Designing a minibinder against a bacterial four helix bundle protein

The target is a four helix bundle protein from bacteria, possibly a single domain of it. Its binding site is a helical surface where small and hydrophobic side chains lie among charged ones.

Target sequence: MNYQSYKDLDIYKKAHKLAIEIHELSFKLPKFEMYEEGNQIRRSSKSVTSNIVEGFGRRRYKAEFVRFLTYSLASCDETRDHLDTLFETKSLKDKDKHGYFCEEYDHLGEMITNFIKSVELGHKTRIEDRVVNHKFLEGLWLKK

Starting minibinder, 63 residues: MSRRDRRLIFIAILLLSNPSRDKKSPAFRQLAKAMVAFVRNGGKLDSDMKREMRRAIRAIRRE

Predicted starting complex, target first:
Amino acid sequence: MNYQSYKDLDIYKKAHKLAIEIHELSFKLPKFEMYEEGNQIRRSSKSVTSNIVEGFGRRRYKAEFVRFLTYSLASCDETRDHLDTLFETKSLKDKDKHGYFCEEYDHLGEMITNFIKSVELGHKTRIEDRVVNHKFLEGLWLKK
Amino acid sequence: MSRRDRRLIFIAILLLSNPSRDKKSPAFRQLAKAMVAFVRNGGKLDSDMKREMRRAIRAIRRE
Repeated sequence: MNYQSYKDLDIYKKAHKLAIEIHELSFKLPKFEMYEEGNQIRRSSKSVTSNIVEGFGRRRYKAEFVRFLTYSLASCDETRDHLDTLFETKSLKDKDKHGYFCEEYDHLGEMITNFIKSVELGHKTRIEDRVVNHKFLEGLWLKK
Repeated sequence: MSRRDRRLIFIAILLLSNPSRDKKSPAFRQLAKAMVAFVRNGGKLDSDMKREMRRAIRAIRRE
């Protein structure tokens, strides 16, 4: 995989597109959410993107690349959690929009996870070594 | 465990196993404590563990 720019990464393209869509969604929430969950979801969704960019800039150093990709994945999970909170508090009432974003962020999370695994694969199986020390968790984790 | 729960555990393992982690950080200690609780609970996540893990992970990202 020979990338000229982070803009060539599918994880970047999807994260960026979704961040724009979340931005637009957040301004349609009840006005108080501008300062509450709406603000938080704008921050977390943009953080997915910015951490991919940061990691790409450090891609020469595997541990740093993985660190920032892990931050990106964590921001993806946070954004997914904000979507559920917004729906459960009824600030986001549109069931179709909630379903759409949940599916898209679940897919983005899978894409980032797979990308992290591919970065780790070449020289050190550190994730697999770490998981082996927790055999019960490895059994649960590696089943898909 | 749900796919979401597995992802949360994956994130936690990656952060705690990273050689560059700040072992002195209260957030890393909080995450480690939550992971120990998870293991001691037979590998079952409850709502309190998930809340604690997410809080710690957010703090780590902001460091």

The site includes the target's Thr70, Tyr71, Leu73, Ala74 and Ile116. Glu64 and Arg67 lie toward one end, and the acidic Asp77, Glu78, Asp81 and Asp84 toward the other. The binder has three helices and starts out meeting the target mainly through helices 1 and 3.

All structures here are computed, and every verdict on binding is a prediction from the modelled interface, not a measurement. Each round makes swaps in the best binder so far, called the current lead, and is judged against it.

1. Q: What do P19V, in the loop after helix 1, and I60T, in helix 3, do to the starting design?

A: The predicted effect is negative, and both are dropped. Val19 grazes the target's Arg67 and Trp141, while position 60 still only brushes target Tyr71. Binder Phe28 and Lys33 gain contacts, but Asn18 loses its hydrogen bond to the backbone of target Ala63. The rigid proline may have helped position that loop.

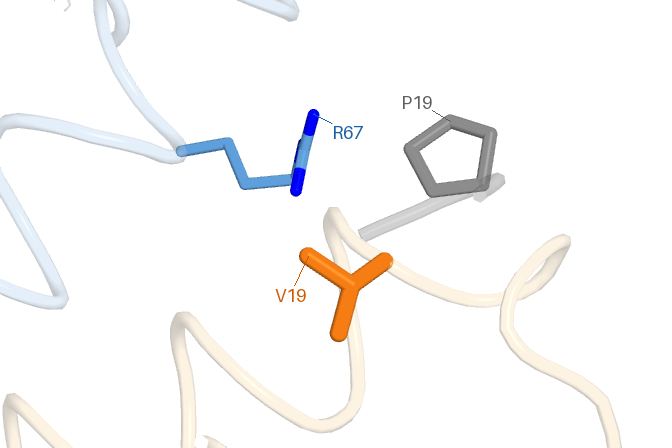
P19V near target Arg67, with the old binder laid onto the new pose, the old side chain gray, the new one orange and the target residue blue. Throughout, dashed lines are the polar contacts of just the one model drawn; only those that persist from model to model count as bonds in the text.

2. Q: How does the binder fare with R4I in helix 1 and R58N in helix 3?

A: Predicted binding is about the same, so neither is kept. Position 4 gives up salt bridges to target Asp77 and Asp84, and position 58 its bridge to Glu78. Binder Arg7 replaces Arg54 as a partner for Asp77. That, with less repulsion from target Arg80, may offset the losses.

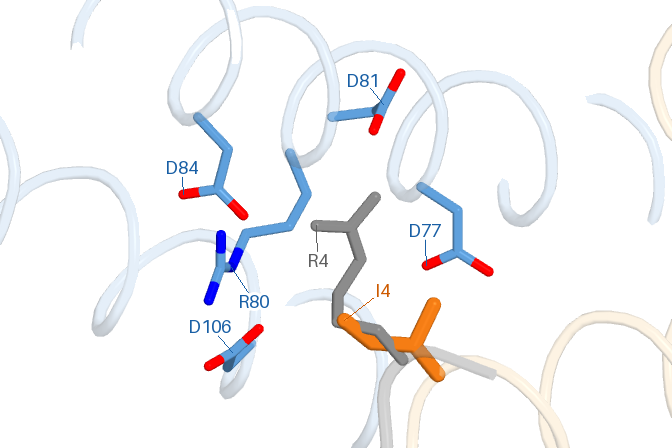
R4I beside target Asp77, Arg80 and Asp84.

3. Q: What follows from L14W in helix 1 and G42Y in a loop?

A: The pair is expected to hurt badly and is discarded. Binder Leu14 had nestled against target Thr70, Ile116 and Ile127, whereas Gly42 had no lasting contact. The variant cannot be placed reliably on the target. Tryptophan is plausibly too large here, though losing a flexible glycine could also strain the binder.

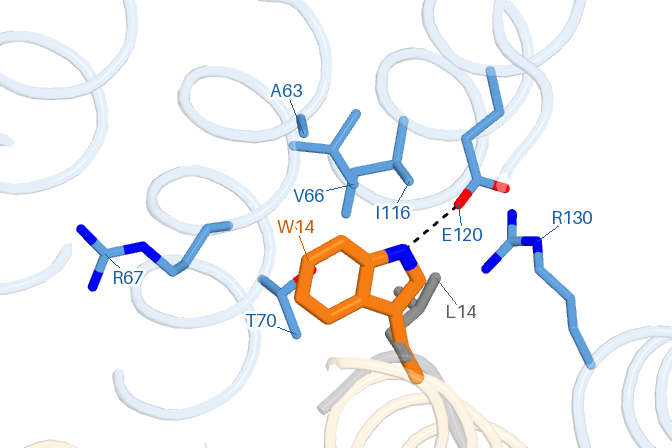
L14W among target Val66, Thr70 and Ile116.

4. Q: What about N18D, just after helix 1, with R62H in helix 3?

A: The predicted effect is positive, and this becomes the current lead. Asp18 exchanges the backbone hydrogen bond at target Ala63 for a salt bridge with Arg67, while His62 has no settled partner. Binder Val36 now meets target Trp141, and binder Arg21 hydrogen bonds to Tyr71, despite nearing the like charge of Arg67. The new charge pair may contribute, but neither swap is tested alone.

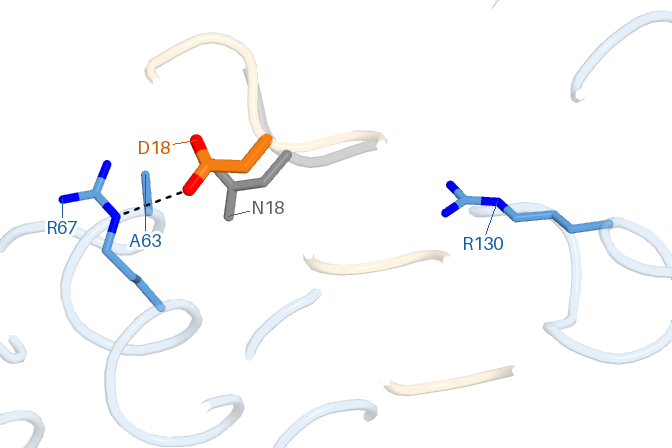
N18D with target Ala63, Arg67 and Arg130.

5. Q: How do I11Y in helix 1 and R21V in the following loop turn out?

A: A strongly negative effect is predicted, so the current lead stands. Binder Ile11 had rested on target Leu73 and Ala74, and Arg21 had bonded to Tyr71. With no dependable pose for the variant, crowding by the tyrosine ring is only a reasonable guess.

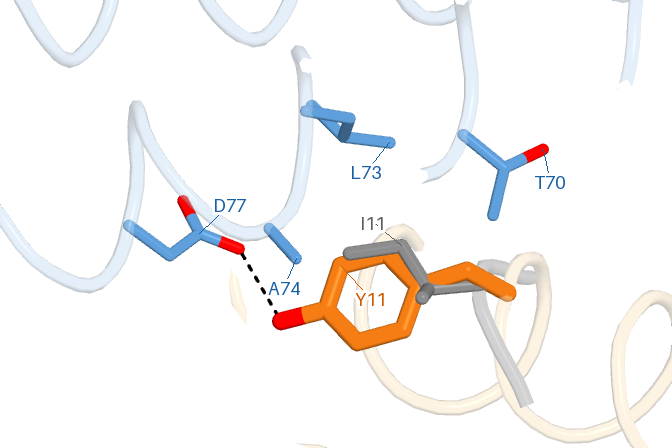
I11Y facing target Thr70, Leu73, Ala74 and Asp77.

6. Q: What happens with D18W in the loop and V36M in helix 2?

A: These swaps are expected to hurt and are set aside. Met36 adds target Leu137 and Glu138 to valine's contact with Trp141. Trp18 leans on target Arg67 but cannot form a salt bridge, and binder Arg21 loses its bond to Tyr71. The extra packing apparently fails to repay the lost polar contacts.

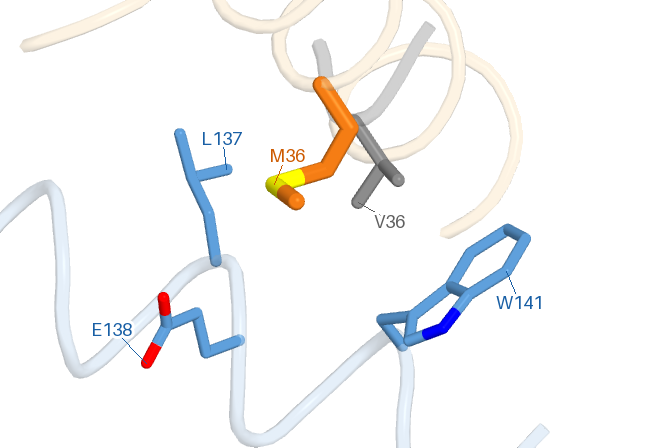
V36M beside target Leu137, Glu138 and Trp141.

7. Q: What comes of R6Y and I9V, both in helix 1?

A: The predicted effect is neutral, and the current lead stays. Arg6 had a salt bridge with target Glu128, whereas Tyr6 only skims Lys117. Shortening position 9 removes its contact with target Val131. Neither lost contact seems essential.

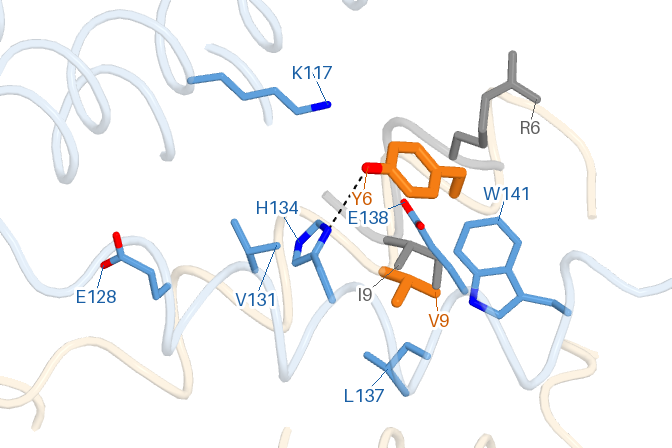
R6Y and I9V with target Lys117, Glu128 and Val131.

8. Q: How does the binder respond to S20N in the loop and R61V in helix 3?

A: The pair is expected to help, and both are carried forward. Ser20 had only brushed target Arg67, while Asn20 hydrogen bonds to Glu64. Val61 stays against target Tyr71 but gives up arginine's contacts with Ala74 and Glu78. Binder Arg58 moves its salt bridge from Glu78 to Asp81, Arg4 and Ser17 regain bonds to target Asp77 and Arg130, and Arg21 leaves Arg67 and Tyr71. The gain could stem from either swap or from this wider rearrangement.

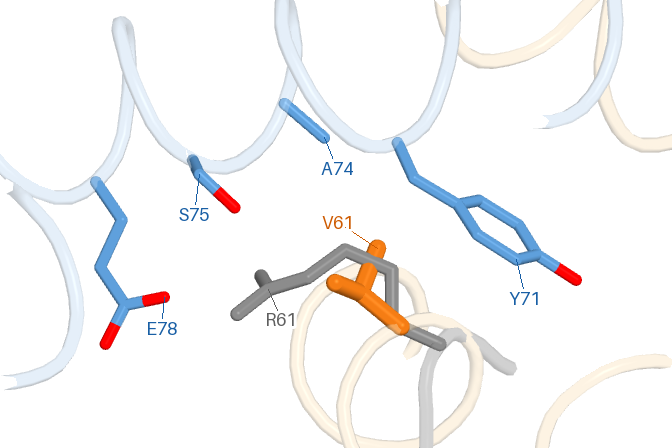
R61V next to target Tyr71, Ala74, Ser75 and Glu78.

9. Q: What do the loop swaps R21F and D46T bring?

A: Their predicted effect is negative, and neither is retained. Neither position holds a steady target contact before or after, yet the binder shifts and its Ser17 loses the hydrogen bond to target Arg130. Direct contacts at the swapped positions do not explain this result.

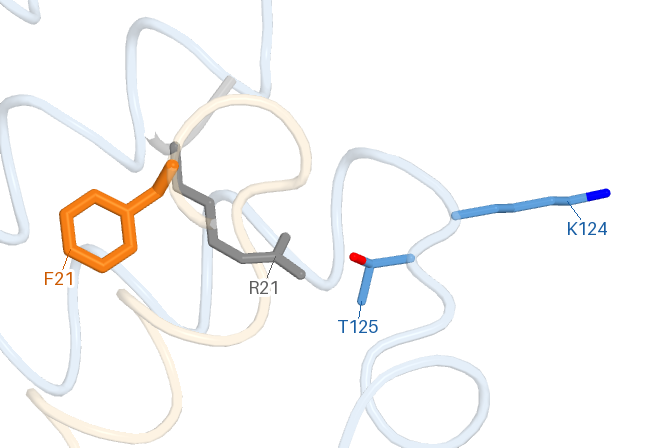
R21F shown with target Lys124 and Thr125.

10. Q: What results from L16V in helix 1 and N20L in the loop?

A: Little change is predicted, so the current lead remains. Position 16 stays off the target. Leu20 replaces the hydrogen bond to target Glu64 with packing against Ala63, Glu64 and Arg67, apparently an even trade.

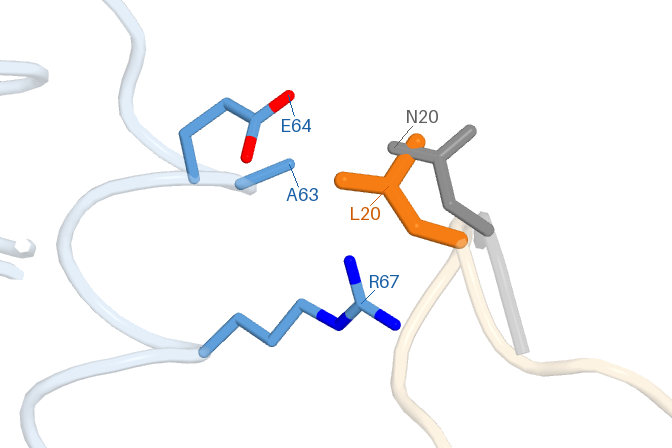
N20L beside target Ala63, Glu64 and Arg67.

11. Q: How do L15Y in helix 1 and R58A in helix 3 fare?

A: They are expected to hurt greatly and are dropped. Tyr15 meets target Thr70 and Tyr71 as leucine did, but Ala58 loses the contact with Glu78 and the salt bridge to Asp81. The pose moves: binder Arg7 and Arg21 find new partners, while Arg4 and Ser17 lose their bonds to target Asp77 and Arg130. Added bulk, lost charge or both could be responsible.

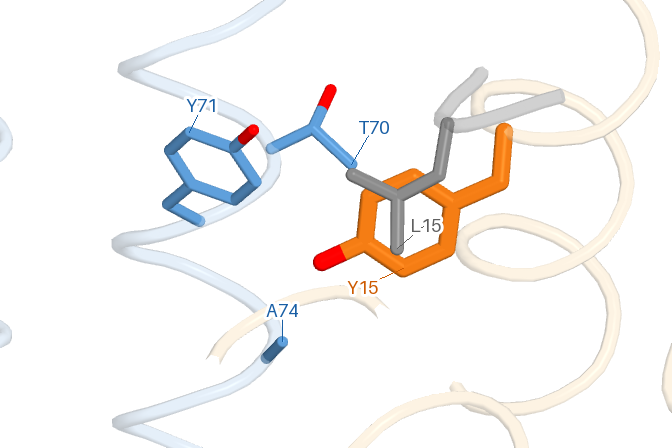
L15Y facing target Thr70, Tyr71 and Ala74.

12. Q: What is the effect of F10Y in helix 1 with V39T in helix 2?

A: The prediction hardly moves, and neither is adopted. Tyr10 keeps phenylalanine's contacts with target Leu73 and Thr113 but not Ile116 and Lys117. Thr39 just reaches target His134, and binder Ser17 loses its hydrogen bond. Keeping an aromatic ring at position 10 may preserve enough packing.

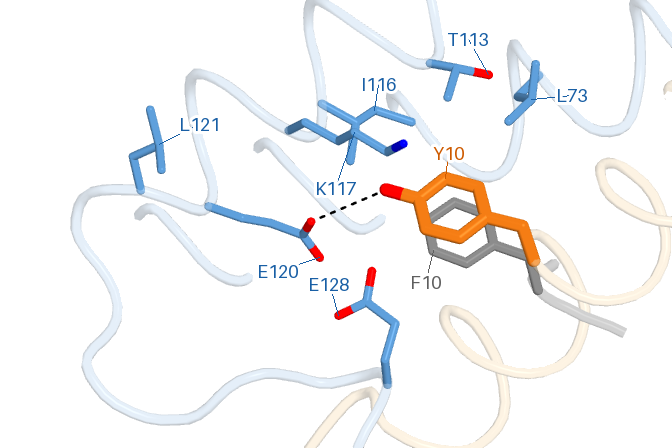
F10Y among target Leu73, Thr113, Ile116 and Lys117.

13. Q: Where do L15F in helix 1 and V39L in helix 2 leave the design?

A: The predicted effect is negative, so both are discarded. Phe15 adds target Ala74 to Thr70 and Tyr71, Leu39 gains target His134, and binder Arg21 and Lys23 also pick up contacts. Yet the pose shifts, as it does with Tyr15, suggesting that a ring here displaces helix 1.

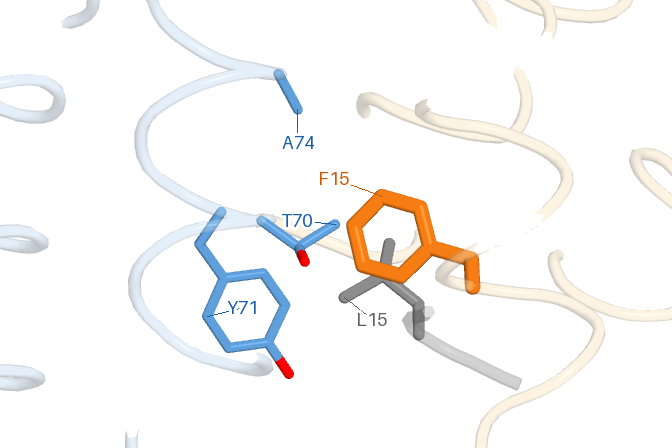
L15F with target Thr70, Tyr71 and Ala74.

14. Q: What do I13T and S17T do in helix 1?

A: They are expected neither to help nor to hurt, and the current lead stays. Thr17 retains a hydroxyl and its bond to target Arg130, adding contact with Phe136. Thr13 meets target Val131, where isoleucine had only grazed Arg130, and binder Met35 reaches Leu137. These additions seem to count for little.

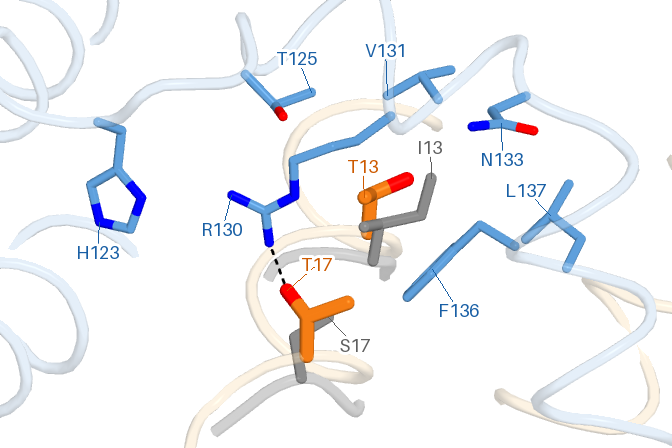
I13T and S17T near target Arg130, Val131 and Phe136.

15. Q: What happens when R7E accompanies L15Y in helix 1?

A: The predicted effect is sharply negative, and the pair is dropped. Binder Arg7 had lain against target Leu73 and Gly109, and Leu15 against Thr70 and Tyr71. No trustworthy pose emerges. Glutamate may be repelled by target Asp106 and Glu110, but Tyr15 is already suspect, so the blame cannot be divided.

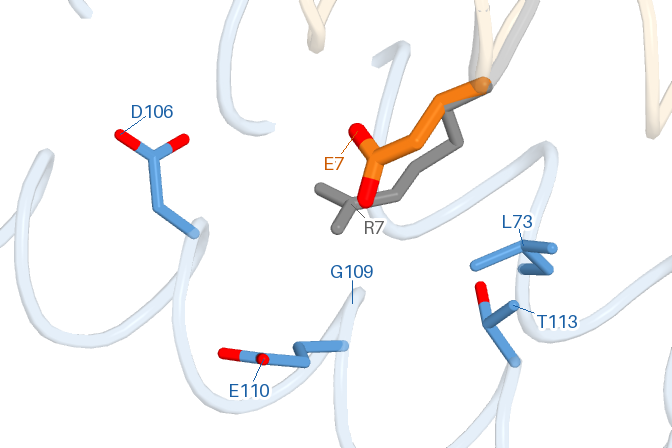
R7E near target Leu73, Asp106, Gly109 and Glu110, with the variant laid onto the earlier design's pose.

16. Q: How does R6E in helix 1 combine with D18N in the loop?

A: Predicted binding stays about level, and neither is kept. Position 6 is clear of the target in both designs. Asn18 gives up the salt bridge to target Arg67 and recovers the backbone bond to Ala63. Binder Ile60 gains target Tyr71, while Phe10 loses Ile116. This cautions against crediting round 4 to the salt bridge alone.

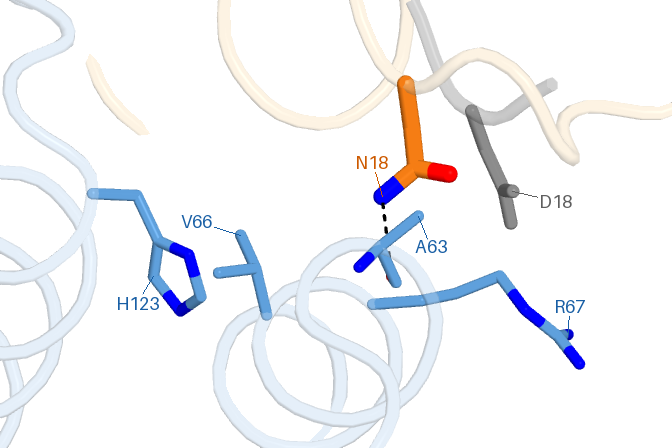
D18N beside target Ala63, Val66 and Arg67.

17. Q: What about I11W in helix 1 with F38Y in helix 2?

A: These are expected to hurt severely, so the current lead holds. Binder Ile11 had sat against target Leu73 and Ala74, while Phe38 had no regular target contact. The variant's placement is uncertain. Together with round 5, this suggests that position 11 lacks room for an aromatic ring.

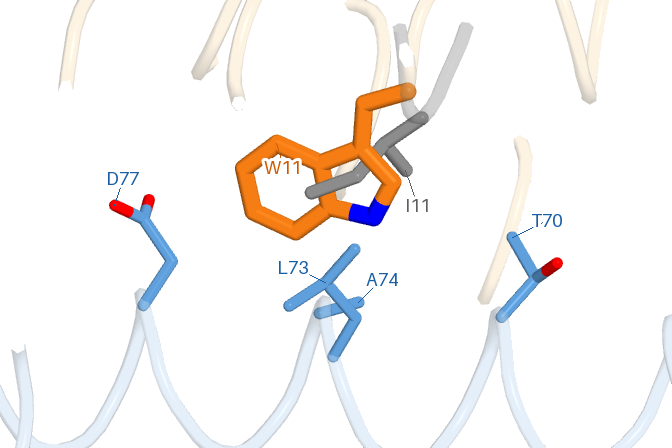
I11W facing target Thr70, Leu73, Ala74 and Asp77.

18. Q: What follows from R4V in helix 1 and G42I in a loop?

A: A negative effect is predicted, and both are set aside. Val4 still touches target Arg80 but loses the salt bridges to Asp77 and Asp84. Ile42, like glycine, stays off the target. Binder Arg54 meets target Asp81, and Ser17 loses its hydrogen bond. Since round 2 tolerates losing Arg4, the cause may be the glycine swap or the lack of a substitute bridge from Arg7.

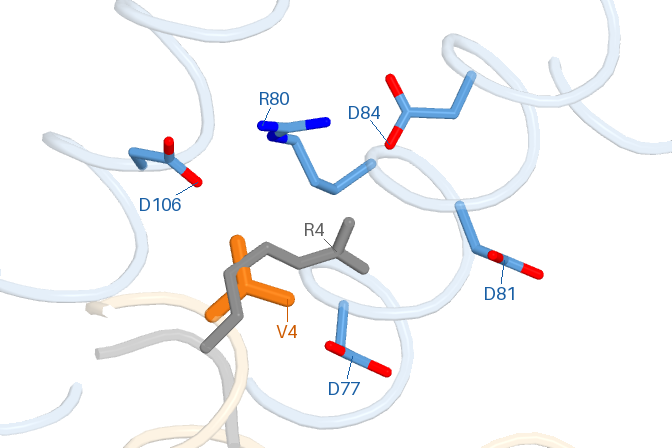
R4V with target Asp77, Arg80 and Asp84.

19. Q: How do N20L in the loop and I60Q in helix 3 turn out?

A: The predicted effect is neutral, and neither is adopted. Leu20 again trades a hydrogen bond for packing, here with target Ala63 and Glu64. Gln60, like isoleucine, only skims target Tyr71. Binder Ser17 loses its bond to Arg130 at no evident net cost.

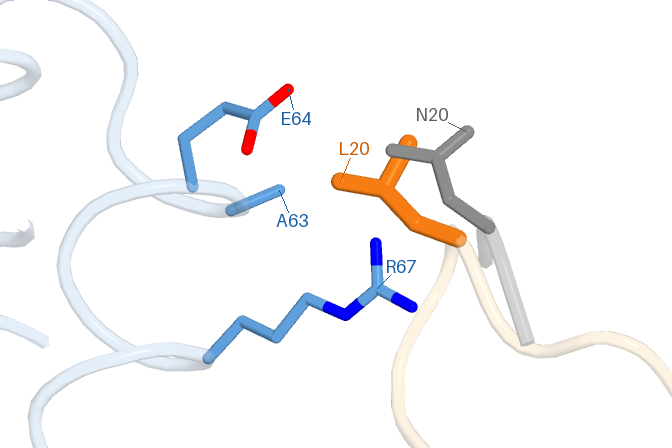
N20L with target Ala63, Glu64 and Arg67.

The best design overall comes from round 8 and carries N18D, S20N, R61V and R62H. It is predicted to bind better than the start, and its interface is modelled with confidence.

Final sequence: MSRRDRRLIFIAILLLSDPNRDKKSPAFRQLAKAMVAFVRNGGKLDSDMKREMRRAIRAIVHE

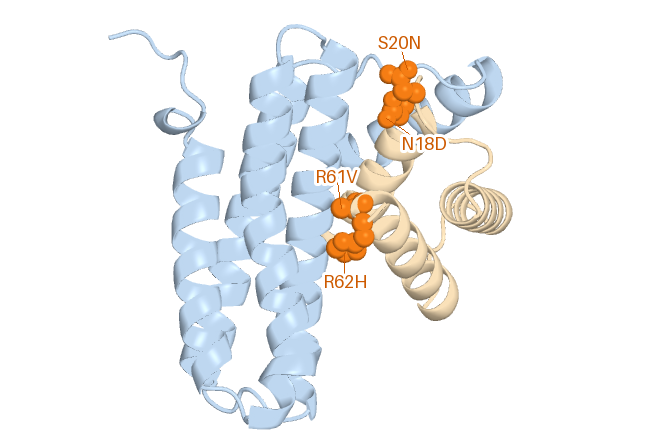
The whole final complex, with the target pale blue, the binder pale orange and the side chains that differ from the start as orange spheres.

The predictions favor a hydrophobic face on binder helix 1, where Phe10, Ile11, Leu14 and Leu15 cover target Thr70, Tyr71, Leu73, Ala74 and Ile116. Position 10 accepts phenylalanine or tyrosine, while positions 11, 14 and 15 appear to need medium-sized aliphatic side chains.

Around that face, the favored design sets Arg4, Arg54 and Arg58 against target Asp77, Asp81 and Asp84, though not every bridge seems necessary. Binder Arg7 lies along target Leu73 and Gly109, Val61 rests on Tyr71, and His62 hydrogen bonds to Glu78 in the final model. The other end is tolerant, taking serine or threonine at binder position 17, aspartate or asparagine at 18, and asparagine or leucine at 20.

Because the swaps come in pairs, each warning is an inference. The predictions suggest caution about an acid at binder position 7, tryptophan at 18, and replacing the loop residues Pro19, Arg21 or Gly42. Above all, they favor keeping aromatic rings out of positions 11, 14 and 15.